Researcher: The target is a helix-turn-helix domain protein from Bacteroidales, possibly just one domain of it. Its sequence is: MKSPIELYVSKKAKEHRLAKGWSLRYLADCMNVSHTFIKNIEDPESDKAYNLDHINMLAKVFECKISDLLPTYPLD

The binder is an antibody Fv, starting as: VH: QVQLVQSGAEVKKPGASVKVSCKASGYTFTRFSINWVRQAPGQGLEWMGEIFKRLDRIYYDEKFQGRVTMTRDTSISTAYMELSRLRSDDTAVYYCARGYRPADRALYYWGQGTTVTVSS VL: DIQMTQSPSFLSASVGDRVTITCRASQSIDNFLAWYQQKPEKAPKRLIYKATTLSSGVPSRFSGSGSGTEFTLTISSLQPEDFATYYCQQYDGVLRTFGQGTKLEIK

The predicted pose of the binder on its target:
Amino acid sequence: MKSPIELYVSKKAKEHRLAKGWSLRYLADCMNVSHTFIKNIEDPESDKAYNLDHINMLAKVFECKISDLLPTYPLD
Amino acid sequence: QVQLVQSGAEVKKPGASVKVSCKASGYTFTRFSINWVRQAPGQGLEWMGEIFKRLDRIYYDEKFQGRVTMTRDTSISTAYMELSRLRSDDTAVYYCARGYRPADRALYYWGQGTTVTVSS
Amino acid sequence: DIQMTQSPSFLSASVGDRVTITCRASQSIDNFLAWYQQKPEKAPKRLIYKATTLSSGVPSRFSGSGSGTEFTLTISSLQPEDFATYYCQQYDGVLRTFGQGTKLEIK
């Protein structure tokens, strides 16, 4: 099970991907990770999550702020 | 108005190289990838590759890996495709193309095409 | 590598006919498929993207359907200006693949 902050980041990244109209495979290619890696992270039932280096790369790929992918306040 | 204007027709001998240019106007050049597609006479469309400014990535179709080089000069909004060790079956019309918006990965704006003829 | 197979390769029809062209992917591409029309000595024109979305300025007689591995382009009432070659293209990942094309002739 992902932690609350891991779920938040996964959801935000998925929202950005969908807003751009991008496939899982395209995002994976951009991040130089496997398609399965992105698929598992976007599955809320998986324990896979983005690490800090991934979040930095997501911001580069989406052309957004790192803070756009993170909550403003801590989560429980 | 978005325009992609390509260099003129080329006639080459087998074994030579050709470099086709694609000059962009009417948009922010660095926000879009440029794709290259070719079409041999009487044949279908064939995707060759894509040059990304973002992430310093260039992707080639496996068929052209080792013979194709895609570059661009952002100071003059121009993309280039160079194909080396030409063969007669490289005779084709070569197109540059981009998506409608930066995130659009389907091709919408196309250059007029550059005819490359490879003959003995 | 994802292969795209179109059928038929060649099609002859009359003005006013309903025409359907099929495209099959060798593995699922979700809805990341585009359709192009190409007339002789012209660059391709995108008709449809995301399998079903009409590009701006494309007549409503064109429609796309399908997802996964099977896709169709339909022209509901064929017009004289529709004779052309039609291509599908997958764009699921970075690598793209075109179908071999369908040449549509008007009787």
């Amino acid at each position: 099970m992902k932690s609350p902050i891991e779920l938040y980041v996964s959801k935000k990244a998925k929202e950005h991907r969908l807003a751009k109209g991008w496939s899982l495979r395209y995002l994976a290619d951009c991040m130089n990770v496997s398609h399965t890696f992105i698929k598992n992270i976007e599955d809320p039932e998986s324990d896979k999550a983005y690490n800090l280096d991934h979040i930095n790369m997501l911001a580069k790929v989406f052309e957004c702020k790192i803070s756009d992918l993170l909550p403003t306040y801590p989560l429980d | 108005q978005v325009q992609l204007v390509q260099s003129g027709a080329e006639v080459k001998k087998p074994g030579a190289s050709v470099k086709v240019s694609c000059k962009a106007s009417g948009y922010t050049f660095t926000r879009f990838s440029i794709n290259w597609v070719r079409q041999a006479p009487g044949q279908g469309l064939e995707w060759m590759g894509e040059i990304f400014k973002r992430l310093d990535r260039i992707y080639y179709d496996e068929k052209f890996q080792g013979r194709v080089t895609m570059t661009r000069d952002t100071s003059i909004s121009t993309a280039y495709m160079e194909l080396s060790r030409l063969r007669s079956d490289d005779t084709a019309v070569y197109y540059c193309a981009r998506g409608y918006r930066p995130a659009d990965r389907a091709l919408y704006y196309w250059g007029q095409g550059t005819t490359v003829t490879v003959s003995s | 590598d994802i292969q795209m197979t179109q059928s038929p390769s060649f099609l002859s029809a009359s003005v006013g006919d309903r025409v359907t062209i099929t495209c099959r992917a060798s593995q699922s591409i979700d809805n990341f498929l585009a359709w192009y029309q190409q007339k002789p000595e012209k660059a391709p024109k995108r008709l449809i993207y995301k399998a079903t979305t009409l590009s701006s300025g494309v007549p409503s007689r064109f429609s796309g359907s399908g997802s996964g591995t099977e896709f169709t382009l339909t022209i509901s009432s064929l017009q004289p200006e529709d004779f052309a070659t039609y291509y599908c293209q997958q764009y699921d990942g970075v690598l793209r693949t075109f179908g071999q094309g369908t040449k549509l002739e008007i009787k």

Where does it sit?

Modeller: On a largely helical patch of the target, including K20, W22, S23, R25, Y26, D29, C30, V61 and E63. All structures and binding effects here are computed predictions, not measurements. Binder residues are marked heavy or light and numbered sequentially along each chain, not by an antibody scheme. Each candidate builds on the best design so far, the template.

Researcher: What's the likely effect of light S to D at position 28 with V to R at 94?

Modeller: Likely a loss in binding. Light V94 lies against target Y26 and D29, while light S28 only grazes target R25. Arginine may be too long for the valine's place, but no reliable pose emerges to check that.

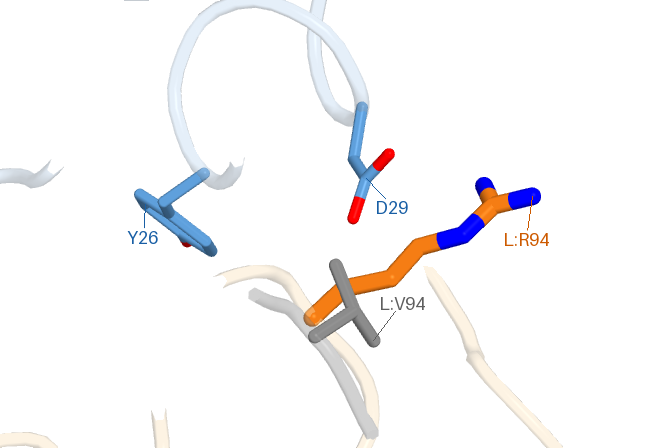
Light V to R at position 94 near target Y26 and D29, with the old side chain gray, the new orange and target residues blue. Throughout, dashed lines are the polar contacts of just the one model drawn; the description keeps to bonds found in a majority of the models.

Researcher: Should heavy K to Y at position 53 with A to D at 103 be avoided?

Modeller: No, predicted binding improves, and this becomes the template. Heavy K53 has no steady contact, whereas tyrosine hydrogen-bonds to target E63. Aspartate keeps alanine's packing against target K20 and adds a salt bridge. Either could explain the gain.

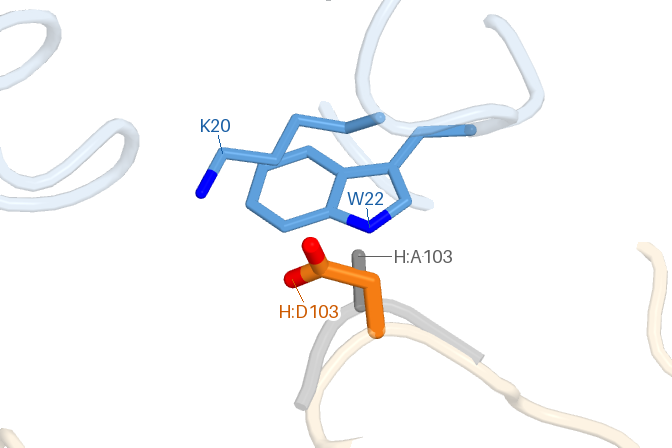
Heavy A to D at position 103, with target K20 and W22.

Researcher: Does heavy D to F at position 103 with light V to H at 94 weaken or strengthen binding?

Modeller: It weakens predicted binding sharply, leaving no dependable pose. Phenylalanine cannot form the salt bridge to target K20, and histidine may fit poorly against target Y26 and D29.

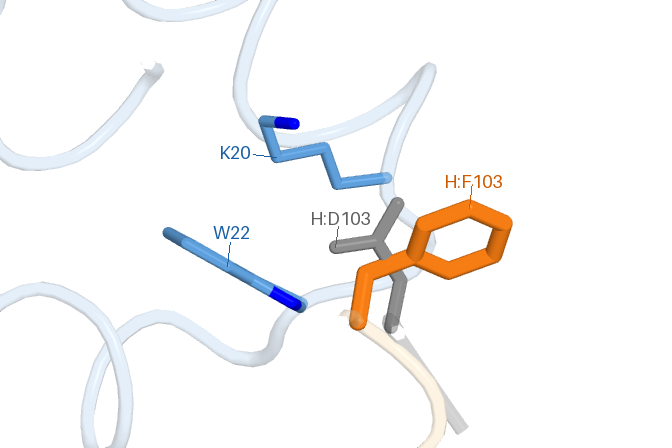
Heavy D to F at position 103, with target K20 and W22.

Researcher: What about heavy R to W at position 57 with R to M at 105?

Modeller: Likely a loss. Tryptophan packs against target C30 and V61 but gives up arginine's hydrogen bonds to the target backbone at D29 and C30. Methionine keeps contact with target Y26 and adds W22. Heavy Y53 also loses its bond to target E63, so the new contacts apparently don't repay the lost ones.

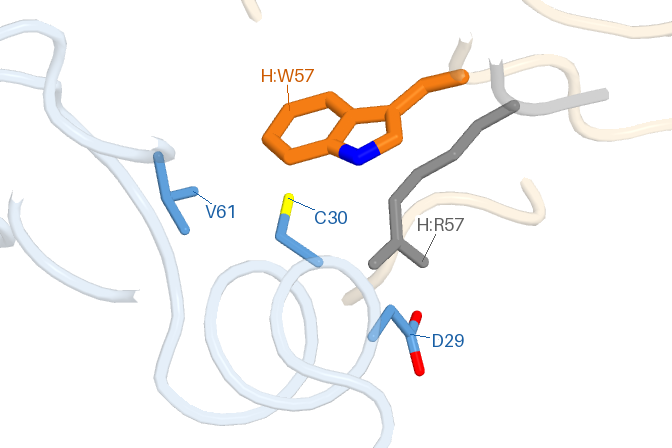
Heavy R to W at position 57, with target D29, C30 and V61.

Researcher: Should heavy R to Y at position 105 with light D to E at 92 be avoided?

Modeller: Yes, predicted binding drops steeply. In the template, heavy R105 rests on target Y26, and light D92 hydrogen-bonds to target S23 and pairs with R25. Glutamate keeps the charge but reaches farther. Without a trustworthy pose, the cause stays open.

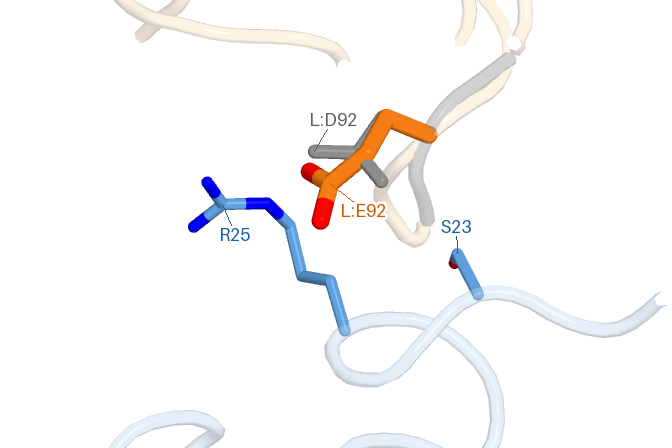
Light D to E at position 92, overlaid on the template's pose, with target S23 and R25.

Researcher: Does light K to R at position 50 with G to A at 93 weaken or strengthen binding?

Modeller: It weakens modelled binding greatly, and the binder cannot be placed reliably. Light K50 only brushes target G21, and light G93 skims target S23, R25, Y26 and D29. The loop may need glycine's small size or flexibility.

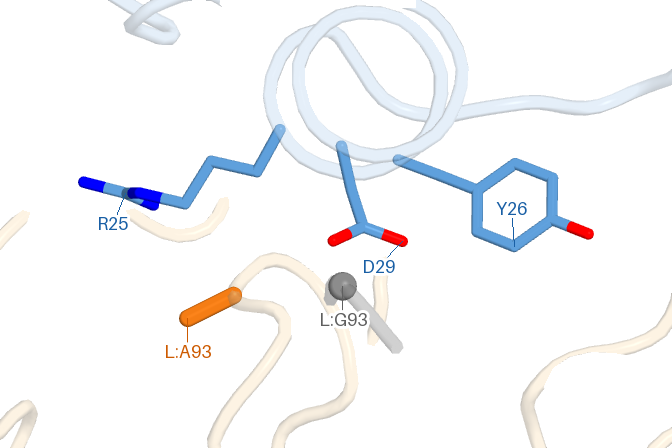
Light G to A at position 93, with target R25, Y26 and D29.

Researcher: What's the likely effect of heavy S to N at position 33 with F to N at 52?

Modeller: Likely a large gain, making this the template. Heavy F52 packs against target Y26, whereas asparagine hydrogen-bonds to it, suggesting that a polar partner suits this tyrosine. Heavy N33 just reaches the same residue, where serine has no steady contact. Heavy R54 also gains packing against target W22, though close to the like-charged K20. Neither substitution can take sole credit.

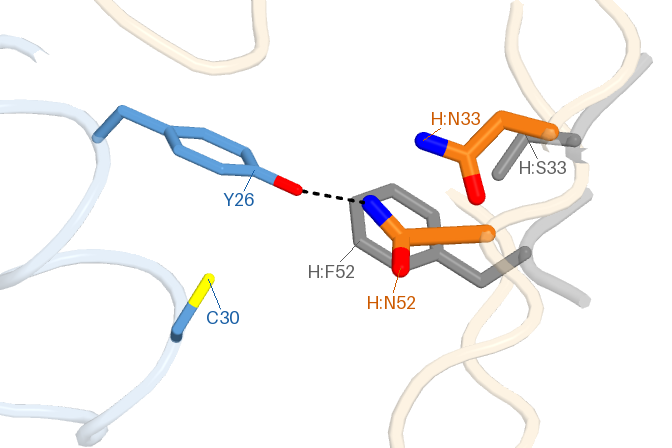
Heavy F to N at position 52 and S to N at 33, with target Y26 and C30.

Researcher: Should heavy Y to A at position 108 with light S to A at 55 be avoided?

Modeller: Not necessarily; the pair is predicted to be about neutral. Neither position holds a target contact before or after, and the template stays.

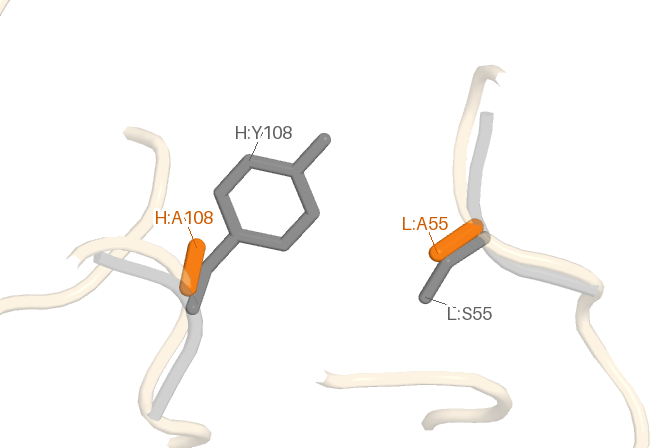
Heavy Y to A at position 108 and light S to A at 55, with no target residue nearby.

Researcher: Does heavy D to S at position 103 with light V to I at 94 weaken or strengthen binding?

Modeller: It's expected to weaken it. Isoleucine keeps valine's contacts, and serine keeps the backbone hydrogen bond to target W22. The salt bridge to target K20 disappears, however, which is a plausible cause.

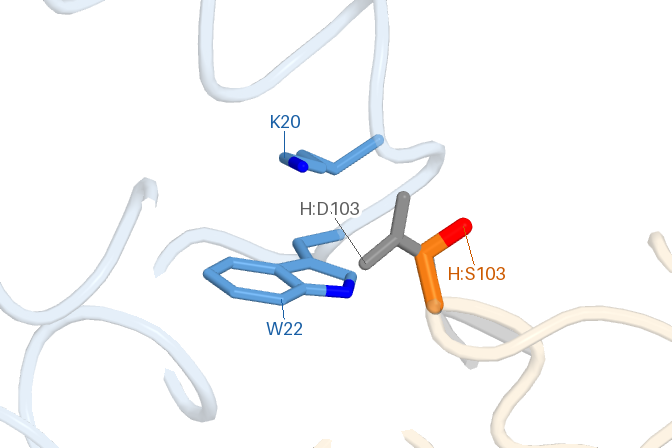
Heavy D to S at position 103, with target K20 and W22.

Researcher: What follows from heavy N to F at position 33 with Y to N at 59?

Modeller: Likely a loss. Phenylalanine still only grazes target Y26, and heavy 59 loses its faint contact with target D29. The cost may be indirect: heavy N52 loses its bond to target Y26, and heavy R31 and Y53 lose theirs to target E63.

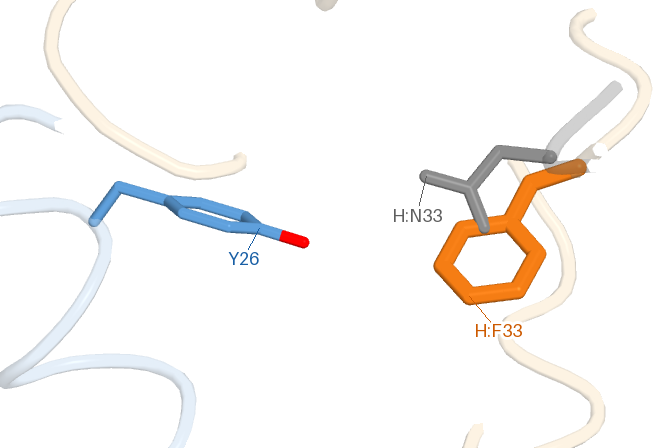
Heavy N to F at position 33, with target Y26.

Researcher: Should heavy Y to F at position 53 with Y to I at 59 be avoided?

Modeller: Yes, computed binding drops. Lacking the hydroxyl, heavy F53 neither hydrogen-bonds to target E63 nor packs against it, which suggests that the hydroxyl anchors the ring. Isoleucine also loses the marginal contact with target D29.

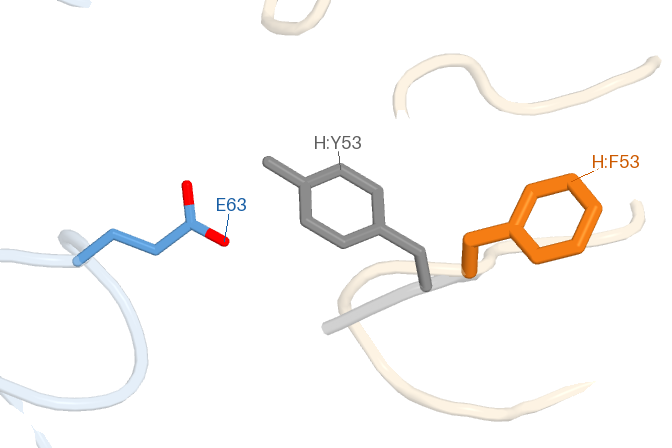
Heavy Y to F at position 53, with target E63.

Researcher: Does heavy G to P at position 99 with A to D at 106 weaken or strengthen binding?

Modeller: It strengthens predicted binding, and both substitutions enter the template. Contacts don't explain this, since neither position steadily touches the target before or after. Proline might stiffen the third heavy-chain binding loop in a useful shape.

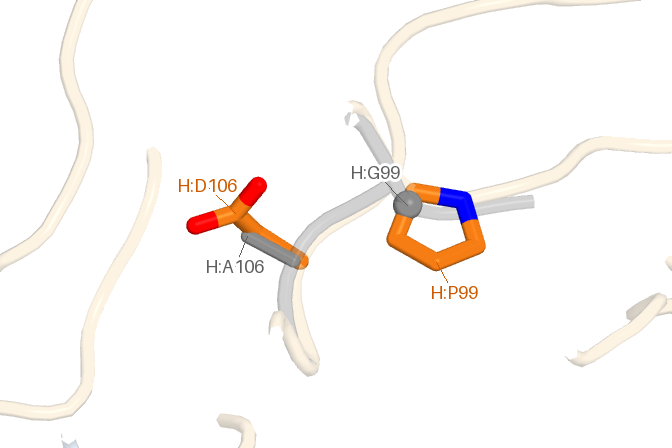
Heavy G to P at position 99 and A to D at 106, with no target residue nearby.

Researcher: What's the likely effect of heavy R to N at position 31 with R to G at 105?

Modeller: Likely a large loss, with no credible pose. Asparagine cannot replace heavy R31's salt bridge to target E63, and glycine has no side chain to lay against target Y26. Either could matter.

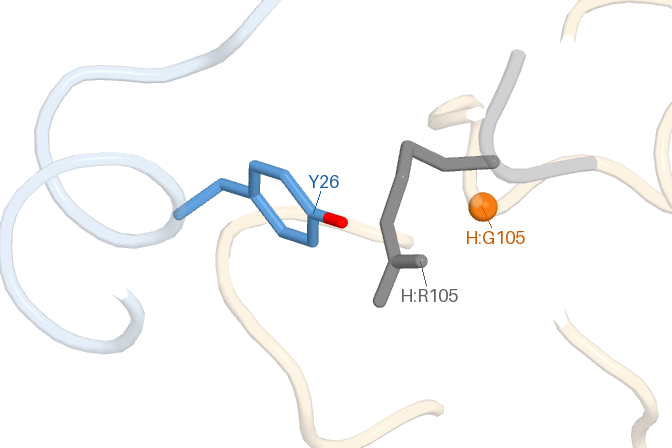
Heavy R to G at position 105, with target Y26.

Researcher: Should heavy R to V at position 57 with light D to Q at 92 be avoided?

Modeller: Yes, predicted binding falls. Valine loses arginine's hydrogen bond to the backbone of target C30. Glutamine still lies against target R25 but, being neutral, forms no salt bridge.

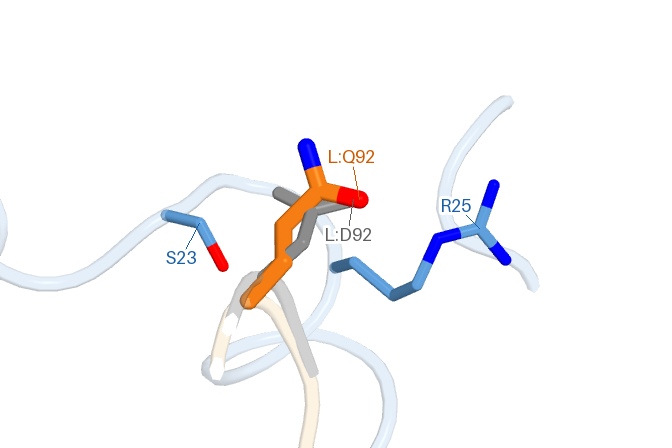
Light D to Q at position 92, with target S23 and R25.

Researcher: Does light D to E at position 92 with V to I at 94 weaken or strengthen binding?

Modeller: It weakens modelled binding, although the salt bridge to target R25 survives. Light 94 loses its backbone hydrogen bond to target D29, and heavy R57 its bond to target C30. The slightly larger side chains may shift the fit.

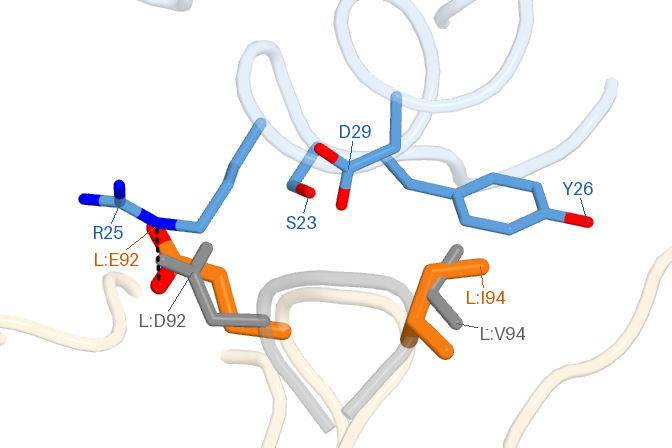
Light D to E at position 92 and V to I at 94, with target S23, R25, Y26 and D29.

Researcher: What comes of heavy N to F at position 52 with D to Q at 103?

Modeller: Likely a loss. The hydrogen bond to target Y26 reverts to packing, and glutamine touches target K20 without a salt bridge. This fits a preference for a polar side chain at heavy 52 and an acid at heavy 103.

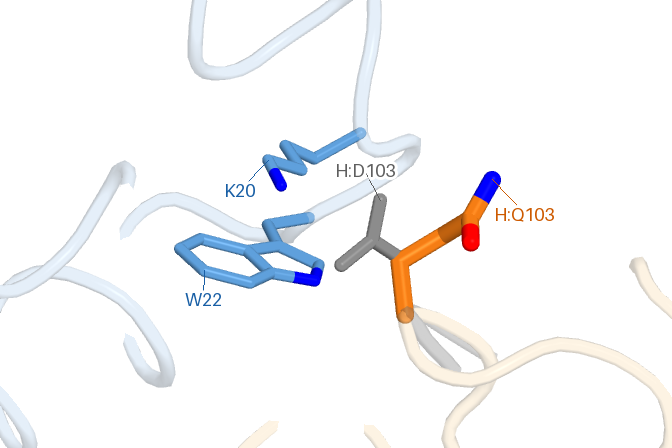
Heavy D to Q at position 103, with target K20 and W22.

Researcher: Should heavy N to D at position 52 with R to Y at 54 be avoided?

Modeller: Yes, predicted binding falls sharply. Aspartate hardly reaches target Y26, losing the hydrogen bond. Tyrosine lies against target K60 and E63 but gives up arginine's salt bridge to E63, its hydrogen bond to the V61 backbone and its packing against W22. Removing the like charge near target K20 apparently doesn't compensate.

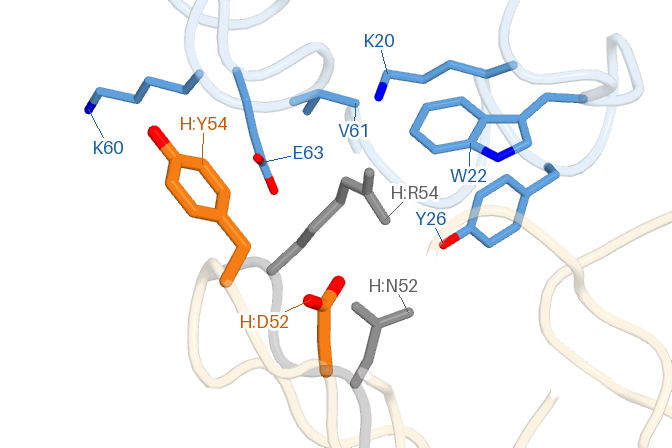
Heavy R to Y at position 54 and N to D at 52, with target K20, W22, Y26, K60, V61 and E63.

Researcher: Which design is best overall?

Modeller: The one carrying heavy N33, N52, Y53, P99, D103 and D106, with the light chain unchanged. It is predicted to bind far better than the start, with a confidently modelled interface. Its sequence is: VH: QVQLVQSGAEVKKPGASVKVSCKASGYTFTRFNINWVRQAPGQGLEWMGEINYRLDRIYYDEKFQGRVTMTRDTSISTAYMELSRLRSDDTAVYYCARPYRPDDRDLYYWGQGTTVTVSS VL: DIQMTQSPSFLSASVGDRVTITCRASQSIDNFLAWYQQKPEKAPKRLIYKATTLSSGVPSRFSGSGSGTEFTLTISSLQPEDFATYYCQQYDGVLRTFGQGTKLEIK

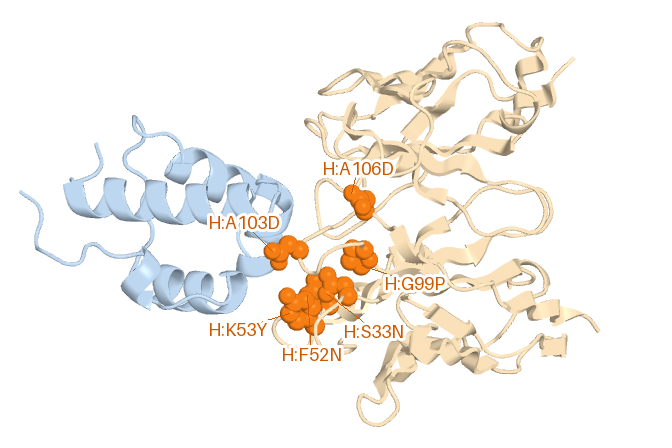
The final complex, with the target pale blue, the binder pale orange and the substituted side chains as orange spheres.

Researcher: What does this target want from a binder?

Modeller: The predictions favor matched charges and hydrogen bonds, though paired substitutions leave individual contributions uncertain. Aspartates at heavy 103 and light 92 meet target K20 and R25, while heavy R31, Y53 and R54 surround target E63. Heavy N52 hydrogen-bonds to target Y26, and heavy R57 to the target backbone. Heavy R105 and light V94 pack against target Y26, light F32 against target W22 and S23, and heavy L55 against target K60. Heavy P99 and D106 are favored together without steady contact.

The predictions disfavor removing those charges, trading hydrogen bonds for hydrophobic bulk, and enlarging light 92 to 94, even conservatively.